Designing a nanobody against a bacterial PKD domain protein

The target is a PKD domain-containing protein from Bacteroidetes bacterium GWA2_32_17, and the sequence used may be just one domain of it.

Target sequence: MKIRKAILLIIFVQCVLSCNRPNPTACFTVNKSTVNVGDTIIFTNCSEYDGGSTYTIWQLGDTQIVNNGENVQRVYNISKQYIITISIGGRSDGDSQSKKIIIQ

Starting nanobody sequence: QVQLQESGGGLVQSGGSLRLSCAASRNDVDFFWMGWYRQAPGNQRELVASILVEDYTYYVDSVKGRFTISRDIAENTVYLQMNSLNPEDTAVYYCKGKAPIGDTKLEYWGKGTQVTVSS

Backbone model:
């Protein structure tokens, strides 16, 4: 009895989540926002995709990487400020997030 | 400020084609994402097709193989080529664009263009 009710609740919750997909939300973290020339910087994807597409565009200031949501790494050899942007699309909308990093 | 302007809507017979255009009022706005939505009477507005950056596209299943989204970066314009139209494609079609301003994202909507497909 209680297991059947729990199964029905789980099915209902999954249907509601699938039927009411949120808009995609772009998100990334950077392991260091101020680093020296030659340091490895790791960009970690925390985006929420809505099921339409996982195409992910990383604009890393001096280059662009297109993947399916994998994290990316980069070494910068020029001391300057860079603006890093992740851009994603989905079945309902698109989104982007930008952060500044400083290479000393 | 940026405005989006749709054109190319109209009345067409079933099996026909239309090409919608959506032009931005400025060429110096960098849209990272543009999309076409449609809304038929009694329905919610739905995304029909979108293009991420230059050429990474998405289509809703009901239009795959019939509709093609494309953009002209130099003219800051997005197109929707609609082939093999049927009466179920009748709707107001809206263009949407998203662009960064500094650390924020702004979205822009066109006013819509009517597409009517007769049987």
């Amino acid at each position: 009895m209680k297991i059947r009710k729990a199964i029905l609740l789980i099915i209902f919750v999954q249907c509601v989540l699938s039927c009411n997909r949120p808009n995609p939300t772009a998100c990334f973290t950077v392991n260091k926002s101020t680093v020296n020339v030659g340091d490895t910087i790791i960009f970690t994807n925390c985006s929420e995709y809505d099921g339409g597409s996982t195409y992910t565009i990383w604009q890393l200031g001096d280059t662009q990487i297109v993947n399916n949501g994998e994290n990316v790494q980069r070494v910068y050899n020029i001391s300057k400020q860079y603006i890093i942007t992740i851009s994603i699309g989905g079945r309902s909308d698109g989104d982007s997030q930008s952060k500044k990093i400083i290479i000393q | 400020q940026v405005q989006l302007q749709e054109s190319g809507g109209g009345l067409v017979q079933s099996g026909g084609s239309l090409r919608l255009s959506c032009a931005a009022s400025r060429n110096d706005v960098d849209f990272f994402w543009m999309g076409w939505y449609r809304q038929a009477p009694g329905n919610q507005r739905e995304l029909v097709a979108s293009i991420l950056v230059e050429d990474y596209t998405y289509y809703v299943d009901s239009v795959k193989g019939r509709f093609t989204i494309s953009r002209d970066i130099a003219e800051n314009t997005v197109y929707l080529q609609m082939n093999s139209l049927n009466p179920e494609d009748t709707a107001v079609y809206y263009c949407k664009g998203k662009a960064p301003i500094g650390d924020t994202k702004l979205e822009y909507w066109g006013k819509g263009t009517q597409v009517t497909v007769s049987s």

The target's site spans strands carrying Ile57, Gln59, Val66, Thr85, Ser87 to Gly89 and Gly94 to Ser98, plus loop residues including Tyr55 and Gly90 to Asp93. Numbering is sequential along each chain, without an antibody scheme. Every structure and binding outcome here comes from computation rather than experiment. Each design edits the nanobody and is compared with the parent, meaning the best design so far.

1. What does p.Lys105Thr do in CDR3? It is predicted to be harmless, and the parent stays. Lys105 lies against the target's Asp95 and Ser96, forming a salt bridge with the first and a backbone hydrogen bond with the second. Threonine gives up the charge but hydrogen bonds to Ser96, which may compensate here.

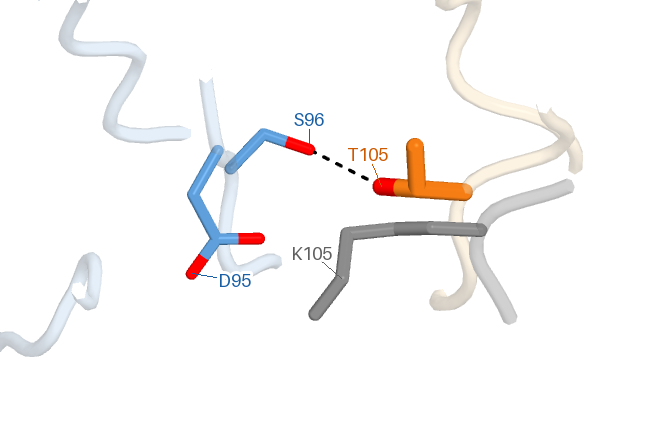
The p.Lys105Thr edit beside Asp95 and Ser96, with the old side chain gray, the new one orange and target residues blue. These views use one predicted model apiece and draw its polar contacts as dashes; the text counts only contacts that most of the models share.

2. How does p.Phe32Tyr, which adds a hydroxyl in CDR1, fare? It brings a large predicted loss. Tyrosine keeps phenylalanine's contacts with the target's Asp95 and Ser96, adds Gly94 and hydrogen bonds to the Ser96 backbone. These contacts do not explain the loss, though burying a hydroxyl can cost more than its bond repays.

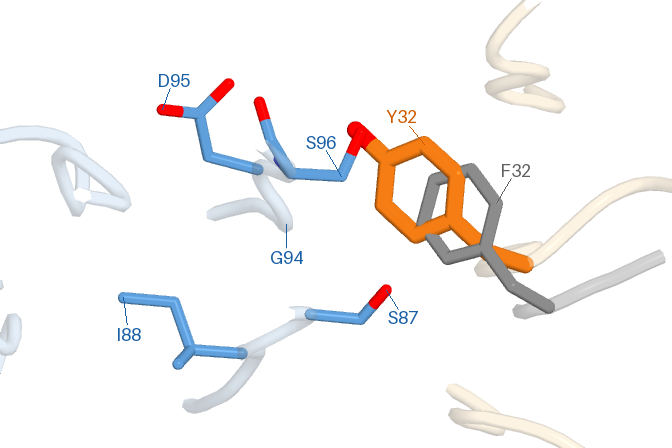
The p.Phe32Tyr edit with target residues Ser87, Ile88 and Gly94 to Ser96.

3. What follows from p.Pro100Leu in CDR3? Computed binding goes up, and this design becomes the parent. Proline has no lasting contact with the target, whereas leucine rests against its Ser96 and Gln97, probably covering more of the strand. Elsewhere, the nanobody's Glu54 now meets the target's Gln64.

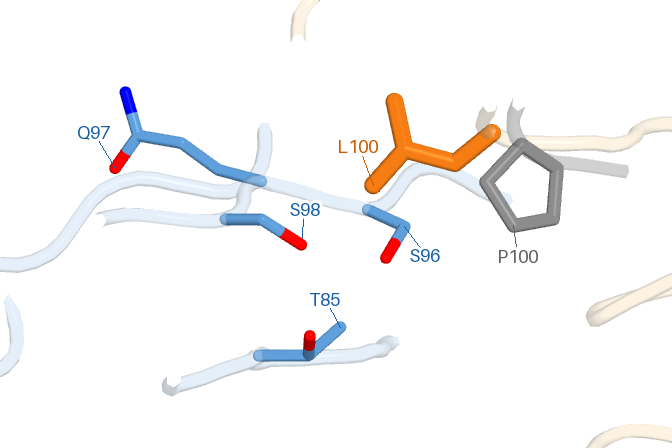
The p.Pro100Leu edit with target residues Thr85 and Ser96 to Ser98.

4. What happens when CDR2 takes p.Leu52His and p.Tyr56Arg together? The predicted effect is negative. Polar histidine leaves leucine's patch on the target (Ile57, Ser87 and Ile88) and hydrogen bonds to Tyr55 and the Ser92 backbone, while arginine stays against Tyr55. The nanobody repositions, and its Tyr37 loses a bond to Ser92. Lost hydrophobic contact may matter, but neither edit is isolated.

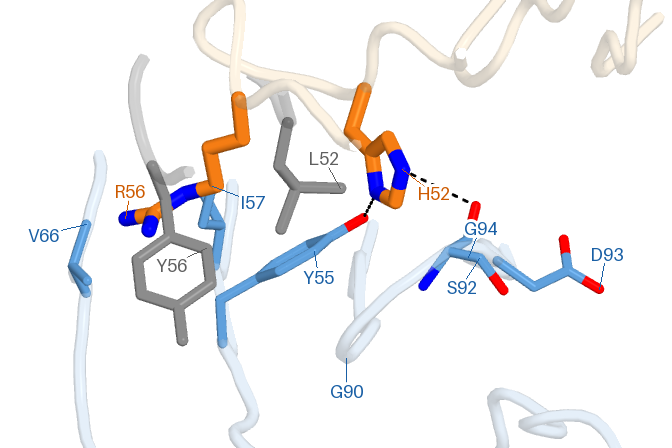
The p.Leu52His and p.Tyr56Arg edits with target residues including Tyr55, Ile57, Ser92 and Asp93.

5. How does p.Lys105Thr behave now that the parent carries Leu100? The result is a large predicted loss. The salt bridge to the target's Asp95 cannot form, and the nanobody has no reliable modelled placement. Since the same edit was tolerated with Pro100, the loop may now depend more on its lysine.

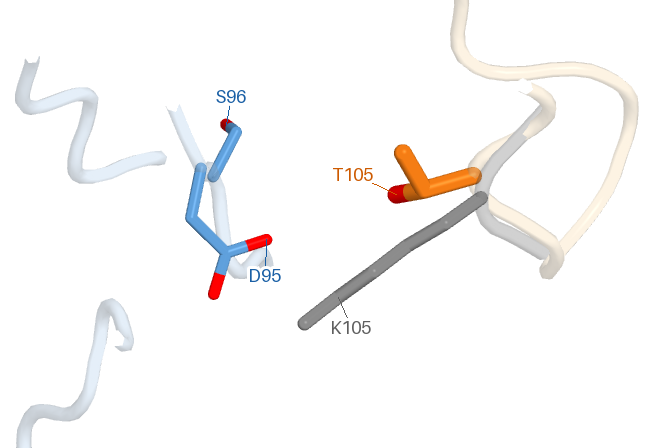
The p.Lys105Thr variant laid onto the parent's pose, near target Asp95 and Ser96.

6. What about p.Tyr56Asp alone in CDR2? It is expected to hurt badly. Aspartate still touches the target's Tyr55, but a small, charged group is probably a poor substitute for a ring against that aromatic side chain. The nanobody's Leu47 also loses the target's Arg91, and its Glu54 loses Gln64.

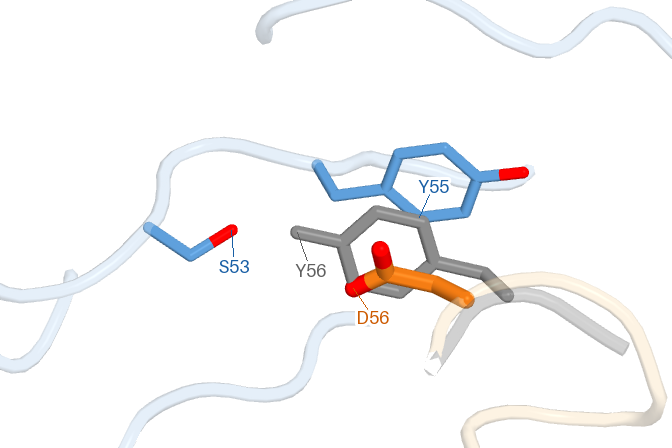
The p.Tyr56Asp edit with target residues Ser53 and Tyr55.

7. Where do p.Ser50Val in CDR2 and p.Lys98Arg in CDR3 lead? Computed binding goes down sharply. Position 50 trades a faint contact with the target's Gly90 for one with Tyr55. Arginine keeps lysine's Asp93 salt bridge and Gly94 backbone bond, and also pairs with Asp95. However, the nanobody moves, pulling its Trp33 off Asp93 and its Leu47 off Arg91 and Ser92. Either edit could be responsible.

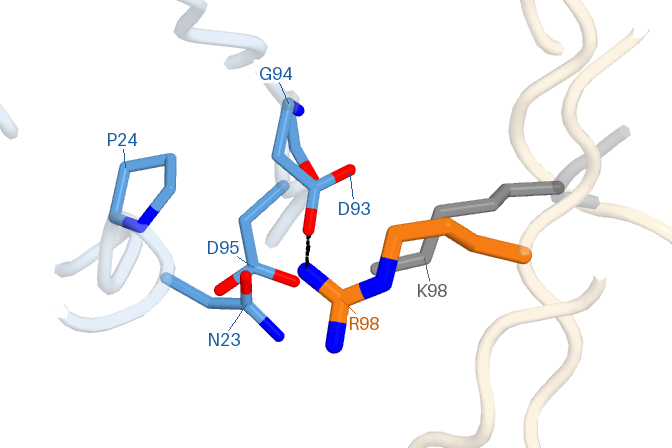
The p.Lys98Arg edit with target residues including Asp93, Gly94 and Asp95.

8. What comes of p.Leu52Thr with p.Val53Asn in CDR2? The pair is predicted to be harmful. Both original residues touch the target's Ile57, with leucine also reaching Ser87 and Ile88. Threonine meets Tyr55 instead, and asparagine finds no stable partner, suggesting that this patch prefers nonpolar side chains.

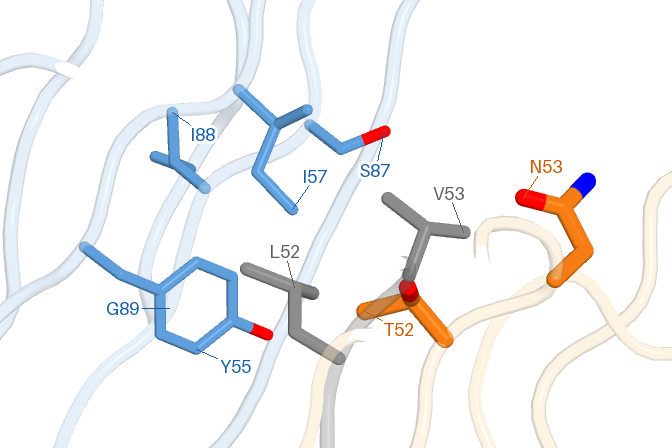
The p.Leu52Thr and p.Val53Asn edits with target residues Tyr55, Ile57 and Ser87 to Gly89.

9. How does CDR3 respond to p.Lys105Leu? The predicted effect is strongly negative. Leucine retains much of lysine's hydrocarbon bulk but has no charge to pair with the target's Asp95. No dependable binding arrangement emerges, so its new contacts are unknown.

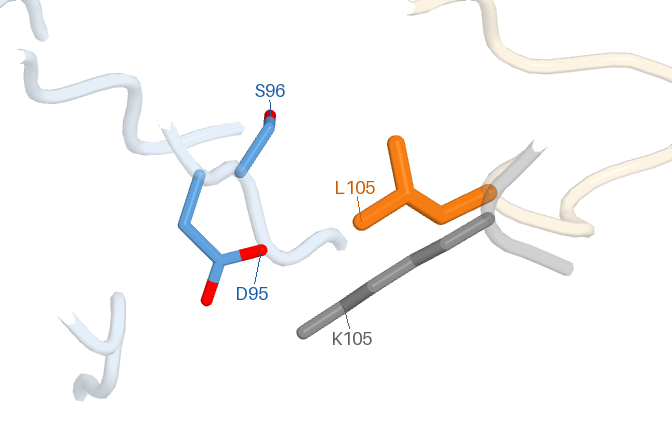
The p.Lys105Leu variant laid onto the parent's pose, near target Asp95 and Ser96.

10. And what of an aromatic ring there, with p.Lys105Tyr? This is predicted to be very harmful, and the placement is again uncertain. Tyrosine can donate a hydrogen bond but cannot replace the salt bridge to the target's Asp95. Small, aliphatic and aromatic replacements all fare poorly on this parent, which points to the missing charge.

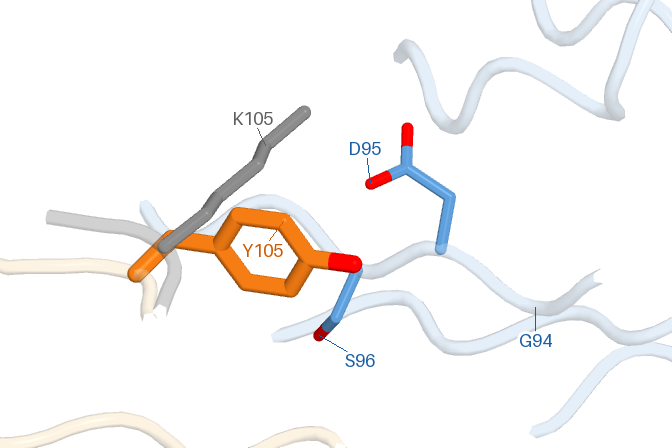
The p.Lys105Tyr variant laid onto the parent's pose, near target Gly94 to Ser96.

11. What is the effect of p.Trp33Leu in CDR1 with p.Glu54Asp in CDR2? Together they give a large predicted loss. Leucine still meets the target's Asp93 and Gly94, though it may cover them less well than tryptophan's broad ring. Aspartate leaves Gln64 to touch Ile57 and hydrogen bond with Tyr55, while the nanobody's Leu47 loses Arg91. The edits' shares cannot be separated.

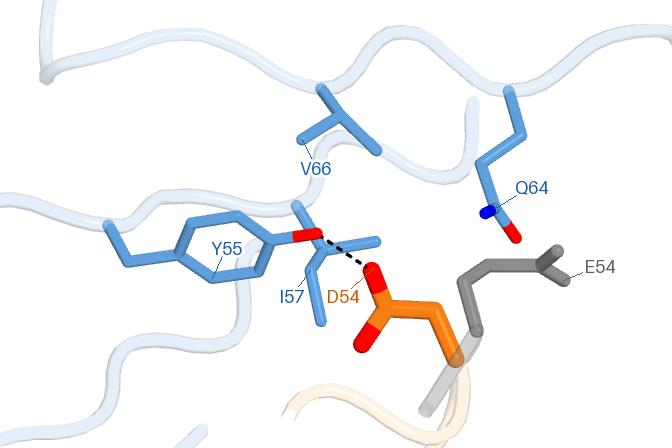
The p.Glu54Asp edit with target residues Tyr55, Ile57, Gln64 and Val66.

12. How do p.Phe32Trp in CDR1 and p.Leu100Ile in CDR3 work together? Computed binding goes down steeply. Tryptophan adds the target's Ser87 and Gly94 to phenylalanine's contacts. Isoleucine only grazes Thr85, Ser96 and Ser98, where leucine sat against Ser96 and Gln97. Crowding by the larger ring or a looser fit from isoleucine's branching could each contribute.

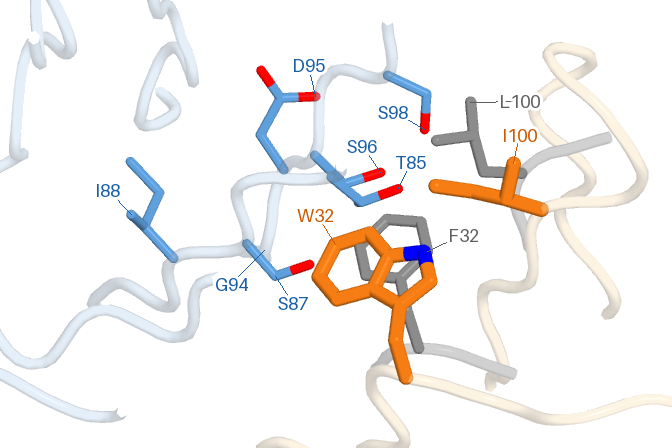
The p.Phe32Trp and p.Leu100Ile edits with target residues including Thr85, Ser87 and Gly94 to Ser96.

13. What do p.Phe32Leu in CDR1 and p.Asp103Gly in CDR3 bring? The pair is expected to help, and this design becomes the parent. Leu32 gives up the ring's contact with the target's Asp95 and only brushes Gln59, Thr85, Ser87 and Ser96. Gly103 just reaches Ser98, where aspartate had no regular partner. Such light contacts explain little. Less bulk, loop flexibility or less negative charge near the target's aspartates might contribute, but neither edit can be credited alone.

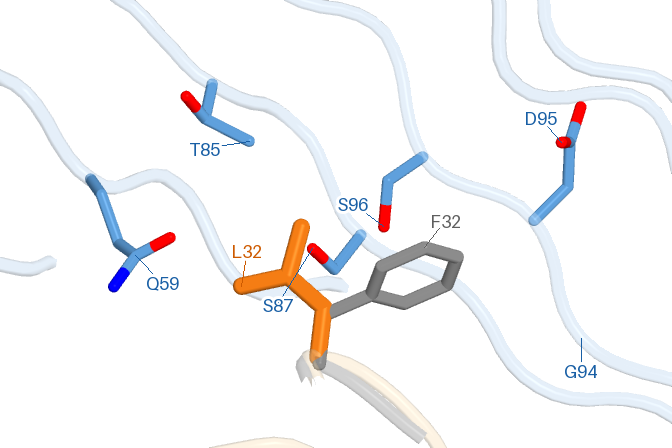
The p.Phe32Leu edit with target residues including Gln59, Thr85, Ser87 and Ser96.

14. What happens with two aromatic swaps, p.Trp33Tyr in CDR1 and p.Tyr58Phe in CDR2? They are predicted to be very harmful. Tyr33 keeps the target's Gly94 but loses Asp93, and Phe58 turns from Arg91 to Tyr55. The nanobody settles differently, with its Leu52 and Val53 leaving Ile57. One or both original rings may help set its orientation.

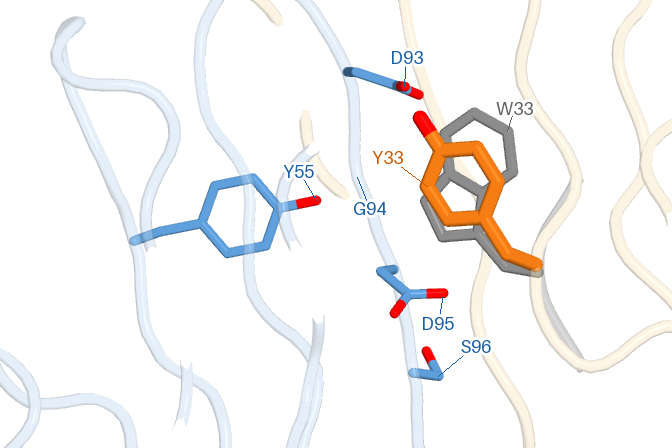
The p.Trp33Tyr edit, with the parent laid onto the new pose, near target Tyr55 and Asp93 to Ser96.

15. How about p.Leu32Val in CDR1 with p.Tyr58Asn in CDR2? A large predicted loss follows. Valine sits against the target's Ser96 alone, and asparagine gives up Arg91 for a glancing contact with Gly90. An aromatic ring makes a good surface for arginine, so its removal is a plausible cause, although the shorter side chain at 32 may contribute.

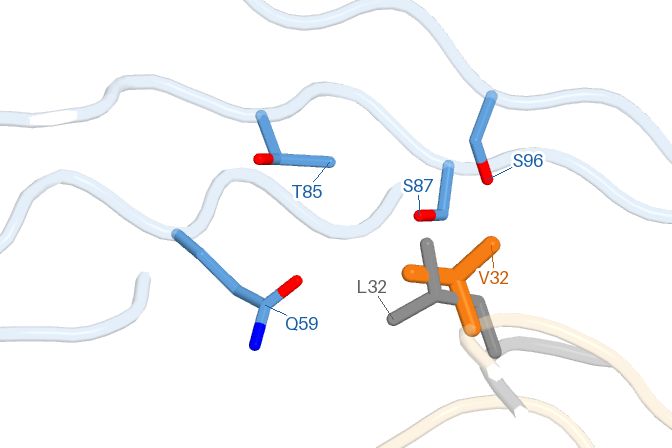
The p.Leu32Val edit with target residues Gln59, Thr85, Ser87 and Ser96.

16. What results from p.Leu32Phe in CDR1 with p.Leu100Gln in CDR3? Computed binding goes down a long way. Phenylalanine returns to the target's Asp95 and Ser96, but glutamine makes no consistent contact where leucine covered Ser96 to Ser98. The polar side chain may prefer water, though the restored ring could share the cost.

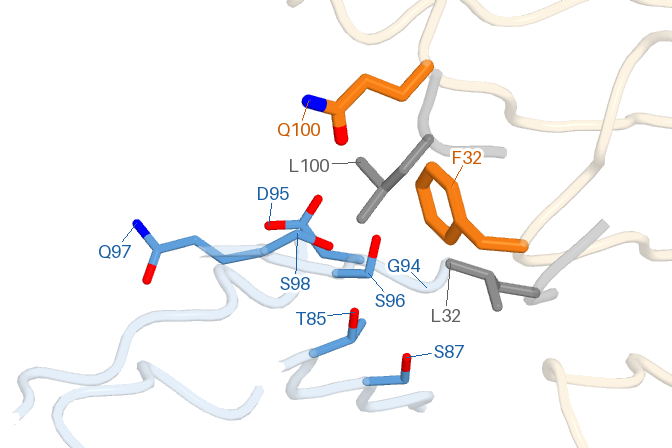
The p.Leu32Phe and p.Leu100Gln edits with target residues including Thr85 and Asp95 to Ser98.

The best overall is design 13, which carries p.Phe32Leu, p.Pro100Leu and p.Asp103Gly. It shows a large predicted gain over the start, and its interface is modelled with confidence.

Final nanobody sequence: QVQLQESGGGLVQSGGSLRLSCAASRNDVDFLWMGWYRQAPGNQRELVASILVEDYTYYVDSVKGRFTISRDIAENTVYLQMNSLNPEDTAVYYCKGKALIGGTKLEYWGKGTQVTVSS

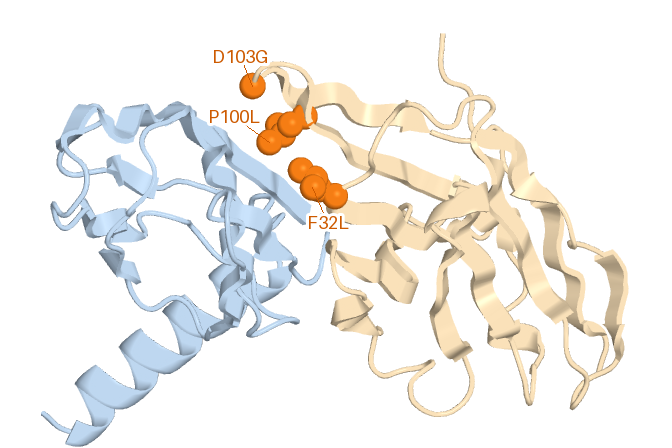
The final complex, with the target pale blue, the nanobody pale orange and side chains that differ from the start as orange spheres.

So what does this target want? The predictions favor positive charge facing its aspartates, with the nanobody's Lys96 and Lys98 at Asp93 and its Lys105 at Asp95. They favor leucine at 100 along the target's Ser96 to Ser98, nonpolar Leu52 and Val53 at its Ile57, and aromatic Tyr56 at its Tyr55. The nanobody's Trp33 over Asp93 and Gly94, and its Tyr58 against Arg91, look worth keeping, although they, like 52 and 53, were changed only in pairs. Framework residues Tyr37 and Leu47, never edited, hold the target's loop at Arg91 and Ser92. Leu32 and Gly103 are favored together.

The predictions argue against removing the charge at 105 once Leu100 is present, putting aspartate at 56 or tyrosine at 32, and, less certainly, making 52, 53 or 100 polar. An extra hydrogen bond or salt bridge is no guarantee of a predicted gain, especially when existing contacts are displaced.